# Mutating a minibinder against ribonuclease VapC

The target is ribonuclease VapC, from Archaea.

Target sequence: MEDVGTVGAACVDTDIITDYLRGREPGKSAYAGWREKAEVFITSITAFELLLGANLSLKREERIIEVESLLDQHNILAFARDSAREAAEKGAELRVKGAMVDIRDLLNASICLSKGIPILTKNKAHYERIKELIVLTPNQSPLTTKS

Starting binder sequence: SLKERIMSMTAEELDDFWDIQKAGVSGPPDDDDLAEVREHLEEFIADPEIPQEIKDRLQEIKDRLFGDD

Predicted complex (target, then binder):
Amino acid sequence: MEDVGTVGAACVDTDIITDYLRGREPGKSAYAGWREKAEVFITSITAFELLLGANLSLKREERIIEVESLLDQHNILAFARDSAREAAEKGAELRVKGAMVDIRDLLNASICLSKGIPILTKNKAHYERIKELIVLTPNQSPLTTKS
Amino acid sequence: SLKERIMSMTAEELDDFWDIQKAGVSGPPDDDDLAEVREHLEEFIADPEIPQEIKDRLQEIKDRLFGDD
Repeated sequence: MEDVGTVGAACVDTDIITDYLRGREPGKSAYAGWREKAEVFITSITAFELLLGANLSLKREERIIEVESLLDQHNILAFARDSAREAAEKGAELRVKGAMVDIRDLLNASICLSKGIPILTKNKAHYERIKELIVLTPNQSPLTTKS
Repeated sequence: SLKERIMSMTAEELDDFWDIQKAGVSGPPDDDDLAEVREHLEEFIADPEIPQEIKDRLQEIKDRLFGDD
């Protein structure tokens, strides 16, 4: 399915943002393109992952400033009661099937699901087991039309 | 500072911290990232202000991670 139509918003996953901060493709161009043409959200789970990486870094203070500056540019979607409900439902489904995913991916996806917003990631495989989640990859554009 | 962080760590914490740096904090490391990690280790090993006990541990870590005996 190459058709993406008009997509007005996306939650941008950690791997895309880390590419951007390091000047690496495909995330650098994907983040820049989505930021220019659509509303970009960042989940509190992604914010946590970015700040955790910064706190672990050799250049801790510099990386924290860099991450916080990026986070300030976007609305941060919180993990709340509605996303907890989504996470419990999806997590239970996956556990019964013996197909559980990394907890951070589950929580991240559940925020996106609760808001009806797709997730943009390089790692579609991490999210493909989670029903109803719309997963976008760097090859897709927010304003791509068939015409 | 990084130096202050290193000097406050136990031997086990030093192992874990440097393992994390080599594995890559923000995704897989490239050669430049790995060179930076190695350079920081070498700088601390050569630093006269760092206690010898810590420098000995950093040398063991460097040898384990980069294989320079």

All structures and outcomes here are computed by a structural model, so they are plausible predictions that no measurement has verified.

## Round 1: What follows from R to H at position 5, I to V at position 20 and V to G at position 37?

The starting binder is the template, the best design so far. Its R5 hydrogen-bonds to the backbone of target N55 and S57 and rests against the like-charged R60. Binder I20 touches target L56, and binder V37 grazes target L58. Predicted binding is greatly reduced. The model cannot place this variant reliably, and no single mutation can be blamed.

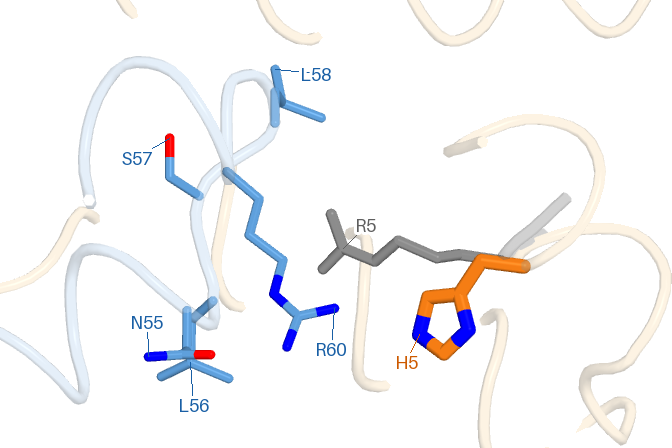
R to H at position 5, overlaid on the template's pose near target N55, S57 and R60, with the old side chain gray, the new one orange and target residues blue. In every panel, a dashed line is a polar contact in that particular model; only those that persist from model to model count as bonds in the text.

## Round 2: How do Q to R at position 21 and D to N at position 33 fare?

Binder Q21, in helix 2, hydrogen-bonds to the target's L56 backbone and touches its L58. Binder D33 forms salt bridges with target R22 and R24. The pair is predicted to be very harmful, and the binding mode becomes uncertain. Both mutations make the binder more positive, which may suit this arginine-rich surface poorly.

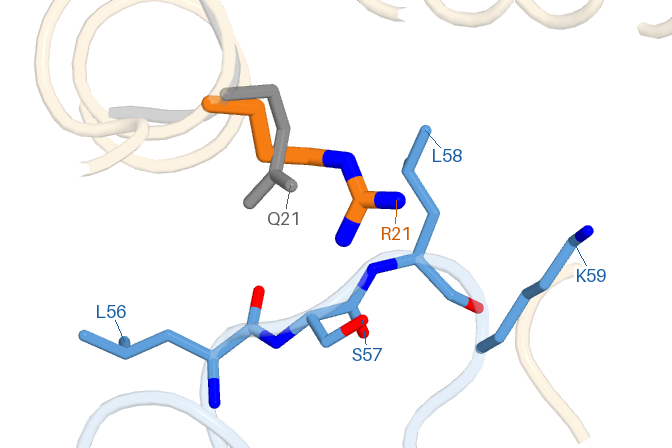
Q to R at position 21, overlaid on the template's pose near target L56 to K59.

## Round 3: What does Q to N at position 21 do alone?

This shortens the side chain that meets target L56 and L58 but keeps its amide. Predicted affinity is much lower, with no dependable placement. In this template, the shorter amide may struggle to reach the target backbone.

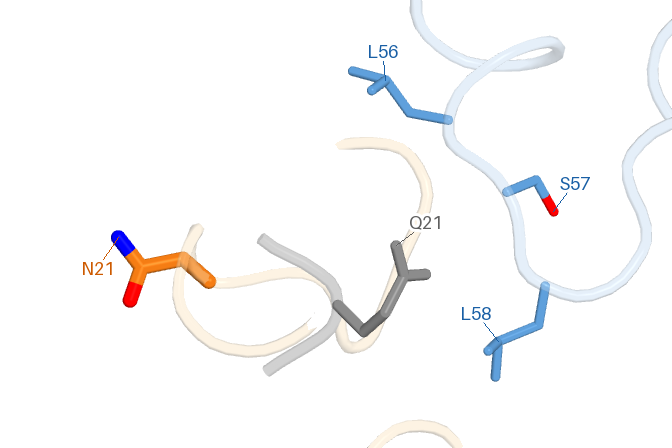
Q to N at position 21, overlaid on the template's pose beside target L56 and L58.

## Round 4: What about S to A at position 1, Q to Y at position 21 and V to I at position 25?

Binder S1 brushes target E61, Q21 bonds to the target's L56 backbone, and V25 lies against target G53, L56 and S57. The predicted effect is strongly negative. The structure is unresolved, though crowding by the larger side chains is conceivable.

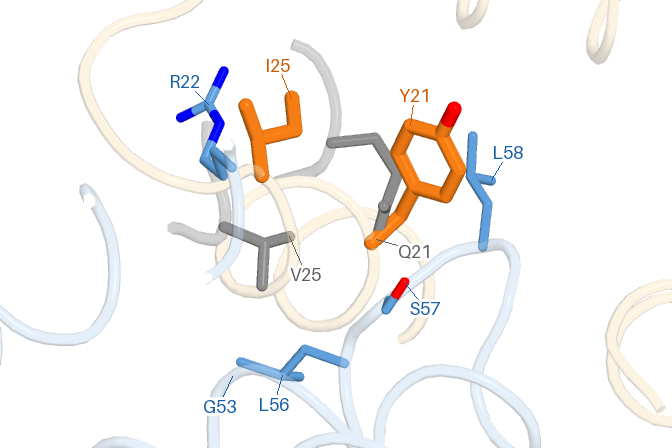
V to I at position 25 and Q to Y at position 21, overlaid on the template's pose near target G53, L56 and L58.

## Round 5: What comes of W to Y at position 18, P to L at position 29 and D to V at position 33?

Binder W18 touches target L58, P29 skims target R22, and D33 pairs with target R22 and R24. These mutations are predicted to destabilize the complex severely, leaving no trustworthy arrangement. Valine cannot form salt bridges, which may contribute.

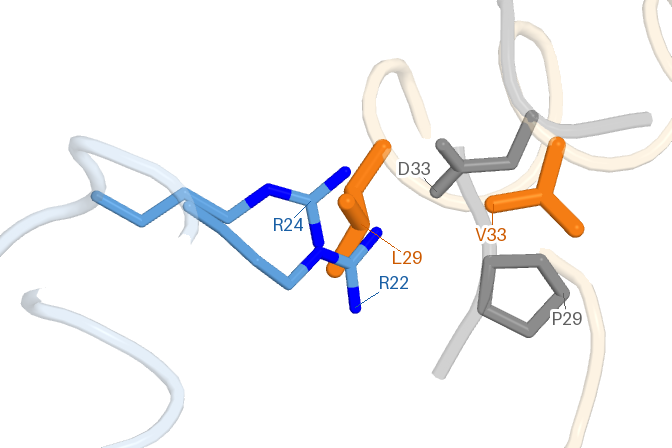
P to L at position 29 and D to V at position 33, overlaid on the template's pose by target R22 and R24.

## Round 6: How do L to M at position 2, R to Q at position 5 and I to T at position 20 compare?

Binder L2 and I20 cover target L58 and L56 respectively, while R5 bonds to the target backbone. Predicted binding is reduced. The new contacts are uncertain, but polar threonine may be a poorer partner for leucine.

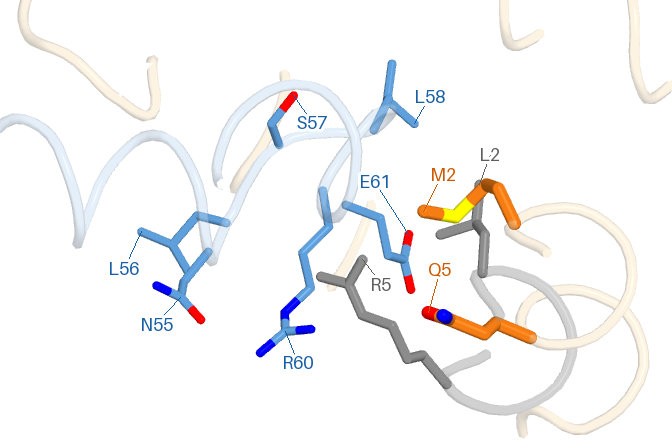
R to Q at position 5 and L to M at position 2, near target N55, L58 and R60.

## Round 7: What happens with R to L at position 5, F to M at position 17 and H to N at position 40?

Binder F17 and H40 flank target L58, and R5 bonds to the backbone nearby. The set is predicted to be very harmful, and its docking is unclear. Losing both rings and arginine's hydrogen bonds could weaken the hold on this loop.

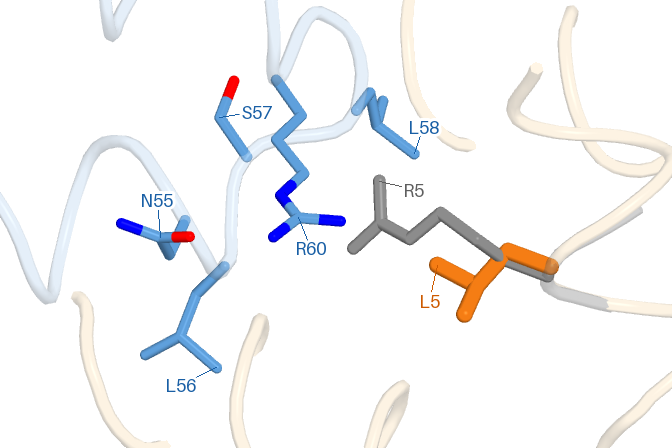
R to L at position 5, overlaid on the template's pose near target N55, S57 and R60.

## Round 8: What results from Q to N at position 21 with V to A at position 25?

Both original binder residues contact target L56, and V25 also meets target G53 and S57. Predicted affinity is far lower, without a settled structure. N21 alone fares similarly in this template, so alanine's role is unknown.

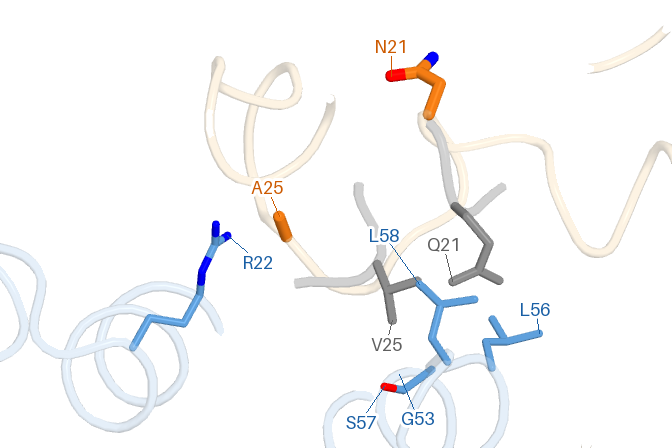
Q to N at position 21 and V to A at position 25, overlaid on the template's pose near target G53 and L56.

## Round 9: What does Q to E at position 21 do?

The binder amide that bonds to the target's L56 backbone becomes a similarly sized carboxylate. The predicted effect is sharply negative, and the model finds no convincing fit. Glutamate cannot donate a hydrogen bond to a backbone carbonyl, a likely explanation.

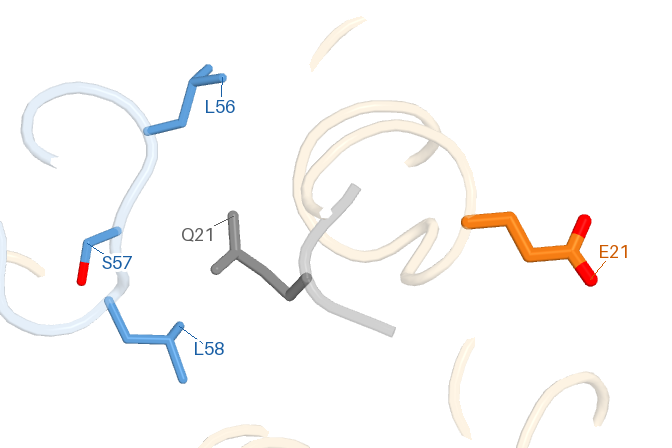
Q to E at position 21, overlaid on the template's pose beside target L56 and L58.

## Round 10: What about R to S at position 5, P to Q at position 28 and E to I at position 36?

Binder R5 bonds to target N55 and S57, P28 grazes target R22, and E36 forms a salt bridge with target K59. Predicted binding is much reduced. The placement is doubtful, though serine's short reach and isoleucine's lack of charge could both matter.

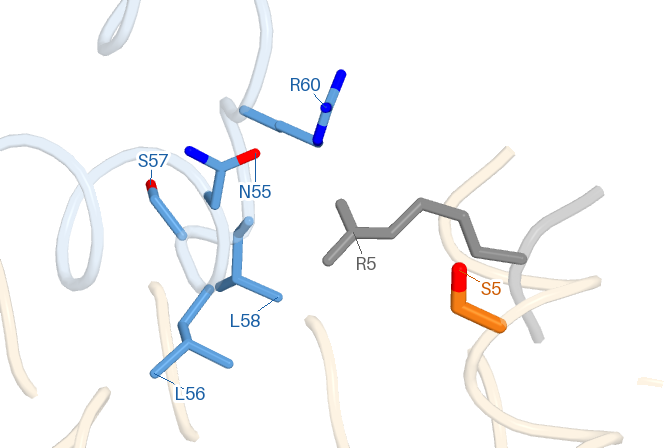
R to S at position 5, near target N55, S57 and R60.

## Round 11: How do L to I at position 2 and F to A at position 17 fare?

Both original binder side chains lean on target L58. The pair is predicted to destabilize the complex greatly. No reliable structure emerges, but removing the ring plausibly leaves that leucine less buried.

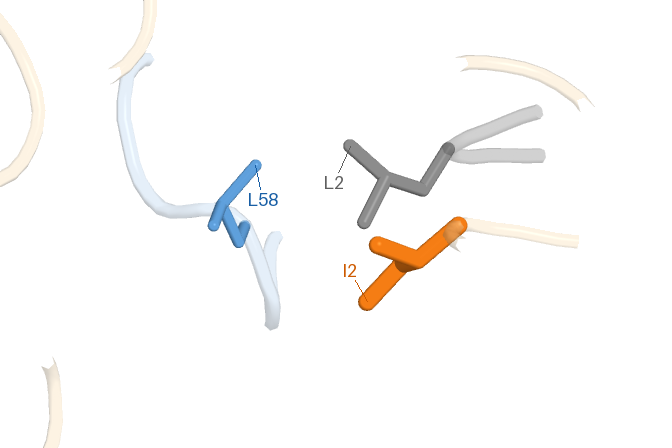
L to I at position 2, beside target L58.

## Round 12: What follows from S to Y at position 26?

Binder S26, in a loop, touches target T18 and bonds through its backbone to target R22. The mutation is predicted to be helpful, and the variant becomes the template.

Y26 keeps those contacts, extends to target L21, L50, G53 and R63, and hydrogen-bonds to the backbone of target L50 and A54. Binder P28 also gains a backbone bond to target R22. The ring probably fills space that serine leaves empty, with the hydroxyl anchoring its tip.

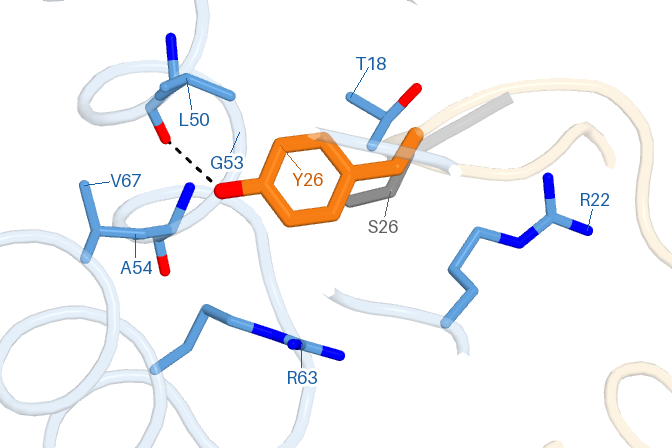
S to Y at position 26, among target T18, R22, L50, G53 and A54.

## Round 13: What does D to W at position 30 do?

Binder D30 forms a salt bridge with target R24. With tryptophan, predicted affinity is far lower and the binder's placement is uncertain. A bulky neutral ring probably cannot replace that charge pairing.

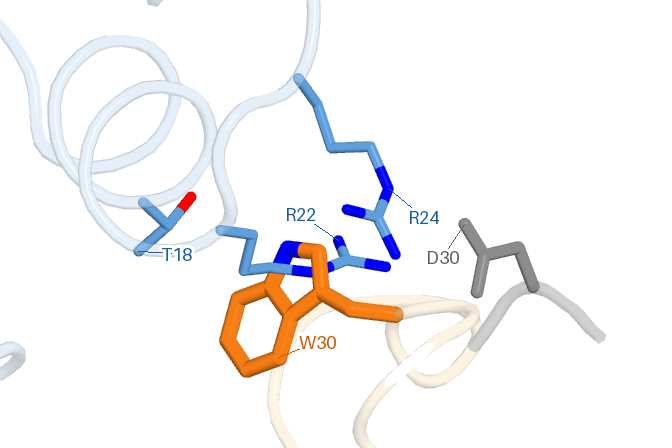
D to W at position 30, overlaid on the template's pose near target R22 and R24.

## Round 14: What comes of D to T at position 16, P to S at position 28 and H to Y at position 40?

Binder D16 has no lasting target contact, P28 bonds through its backbone to target R22, and H40 touches target L58. Predicted binding is improved, and all three mutations enter the template.

T16 stays off the interface, while S28 and Y40 keep their predecessors' contacts. Tyrosine might cover the leucine better, but the contacts do not explain the gain.

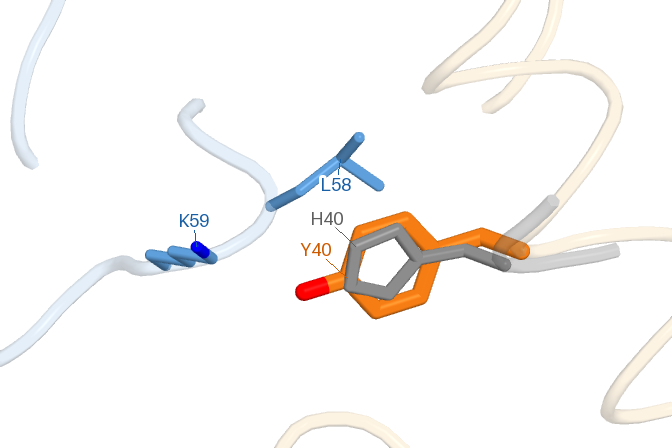
H to Y at position 40, beside target L58 and K59.

## Round 15: What happens with R to V at position 5 and E to D at position 36?

Binder R5 now bonds to the target's S57 backbone and touches its R60, while E36 pairs with target K59. The predicted effect is negative, so the template stays.

Neither replacement holds a target contact, and binder Y26 loses its packing against target L21 and R22. Both new side chains are probably too short.

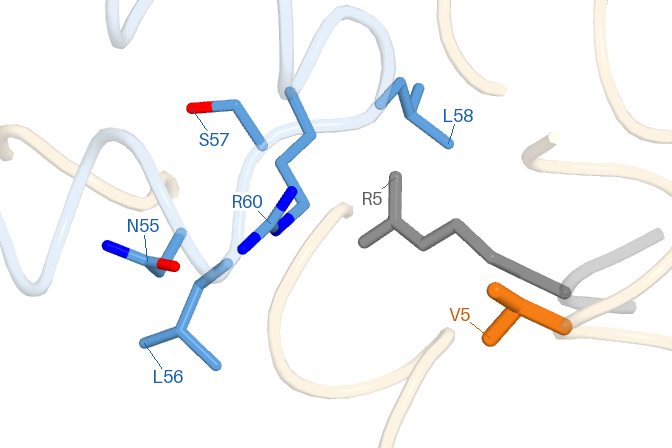
R to V at position 5, near target S57 and R60.

## Round 16: How do Q to N at position 21 and K to Y at position 22 fare?

Binder Q21 bonds to the target's L56 backbone and touches its L58, while binder K22 has no stable target contact. Predicted affinity is higher, and both mutations are carried forward.

N21 keeps those contacts and adds a bond to the target's L58 backbone. Y22 stays clear of the target, and binder Y26 loses contact with target L21 and R22. N21 alone is predicted to be very harmful in the starting binder, so its effect seems to depend on Y22 or the intervening mutations.

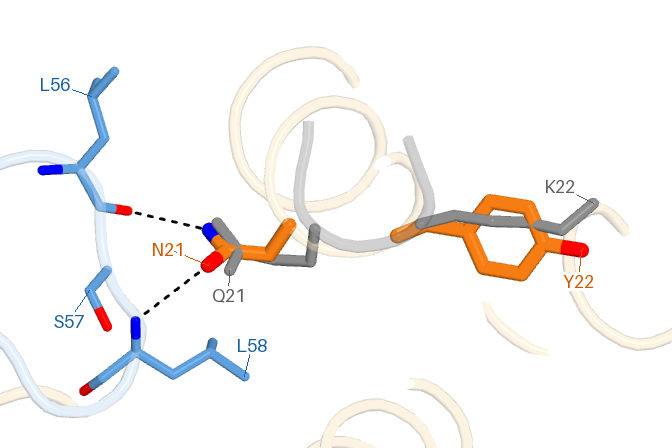
Q to N at position 21 and K to Y at position 22, near target L56 to L58.

## Round 17: What does L to Q at position 2 do?

Binder L2 sits against target L58. The mutation is predicted to destabilize the complex and is dropped. Q2 hydrogen-bonds to that leucine's backbone, and binder E36 gains packing against target K59, but these apparently do not repay the lost hydrophobic contact.

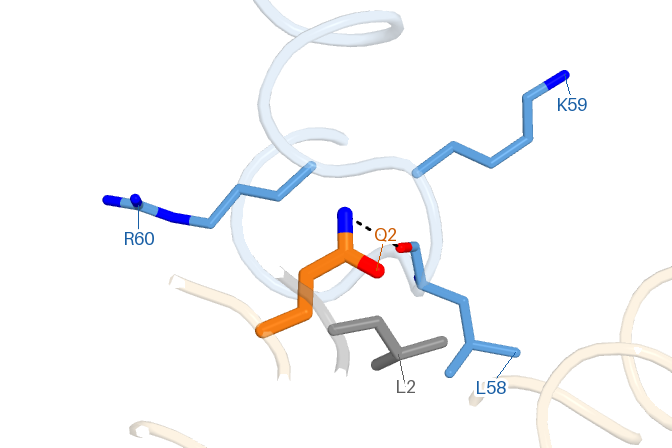
L to Q at position 2, near target L58, K59 and R60.

## Round 18: What results from Y to F at position 26?

Binder Y26 touches target T18, L50 and G53 and bonds to the backbone of target L50 and A54. Without its hydroxyl, predicted binding is reduced, and the template keeps tyrosine.

F26 packs more widely, adding target R22, A54, R63 and V67, and gains a backbone bond to R22. Binder V25 also picks up target S57. The lost hydroxyl bonds seem to outweigh all of this.

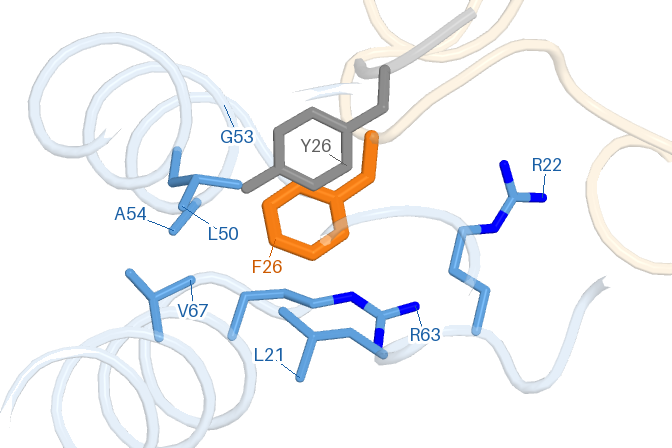
Y to F at position 26, among target R22, L50, A54, R63 and V67.

## Which design is best overall?

The round 16 variant is best, carrying T16, N21, Y22, Y26, S28 and Y40. Its predicted binding is greatly improved over the start, and its interface is modelled with confidence.

Final binder sequence: SLKERIMSMTAEELDTFWDINYAGVYGSPDDDDLAEVREYLEEFIADPEIPQEIKDRLQEIKDRLFGDD

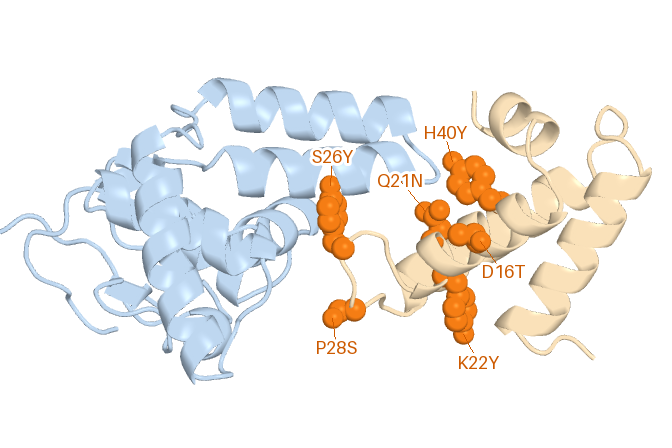
The final complex, with the target pale blue, the binder pale orange and mutated side chains as orange spheres.

## What does this target want from a binder?

The predictions favor hydrophobic cover for the target's leucines: binder L2, F17, W18 and Y40 around L58, and I20 and V25 against L56. The target backbone there is met by a long hydrogen-bond donor at binder position 5 and a neutral amide at position 21, where asparagine is favored only in the later setting.

At binder position 26, they favor tyrosine, whose ring packs against the target while its hydroxyl reaches the backbone of L50 and A54. Acidic binder residues D30, D33 and E36 pair with target R22, R24 and K59, and the backbone of binder G27 and S28 also holds R22.

The predictions argue against a polar residue at position 2, glutamate at 21, phenylalanine at 26 and tryptophan at 30. Replacing R5, F17, I20, D33 or E36 also looks risky, although those positions change only alongside others.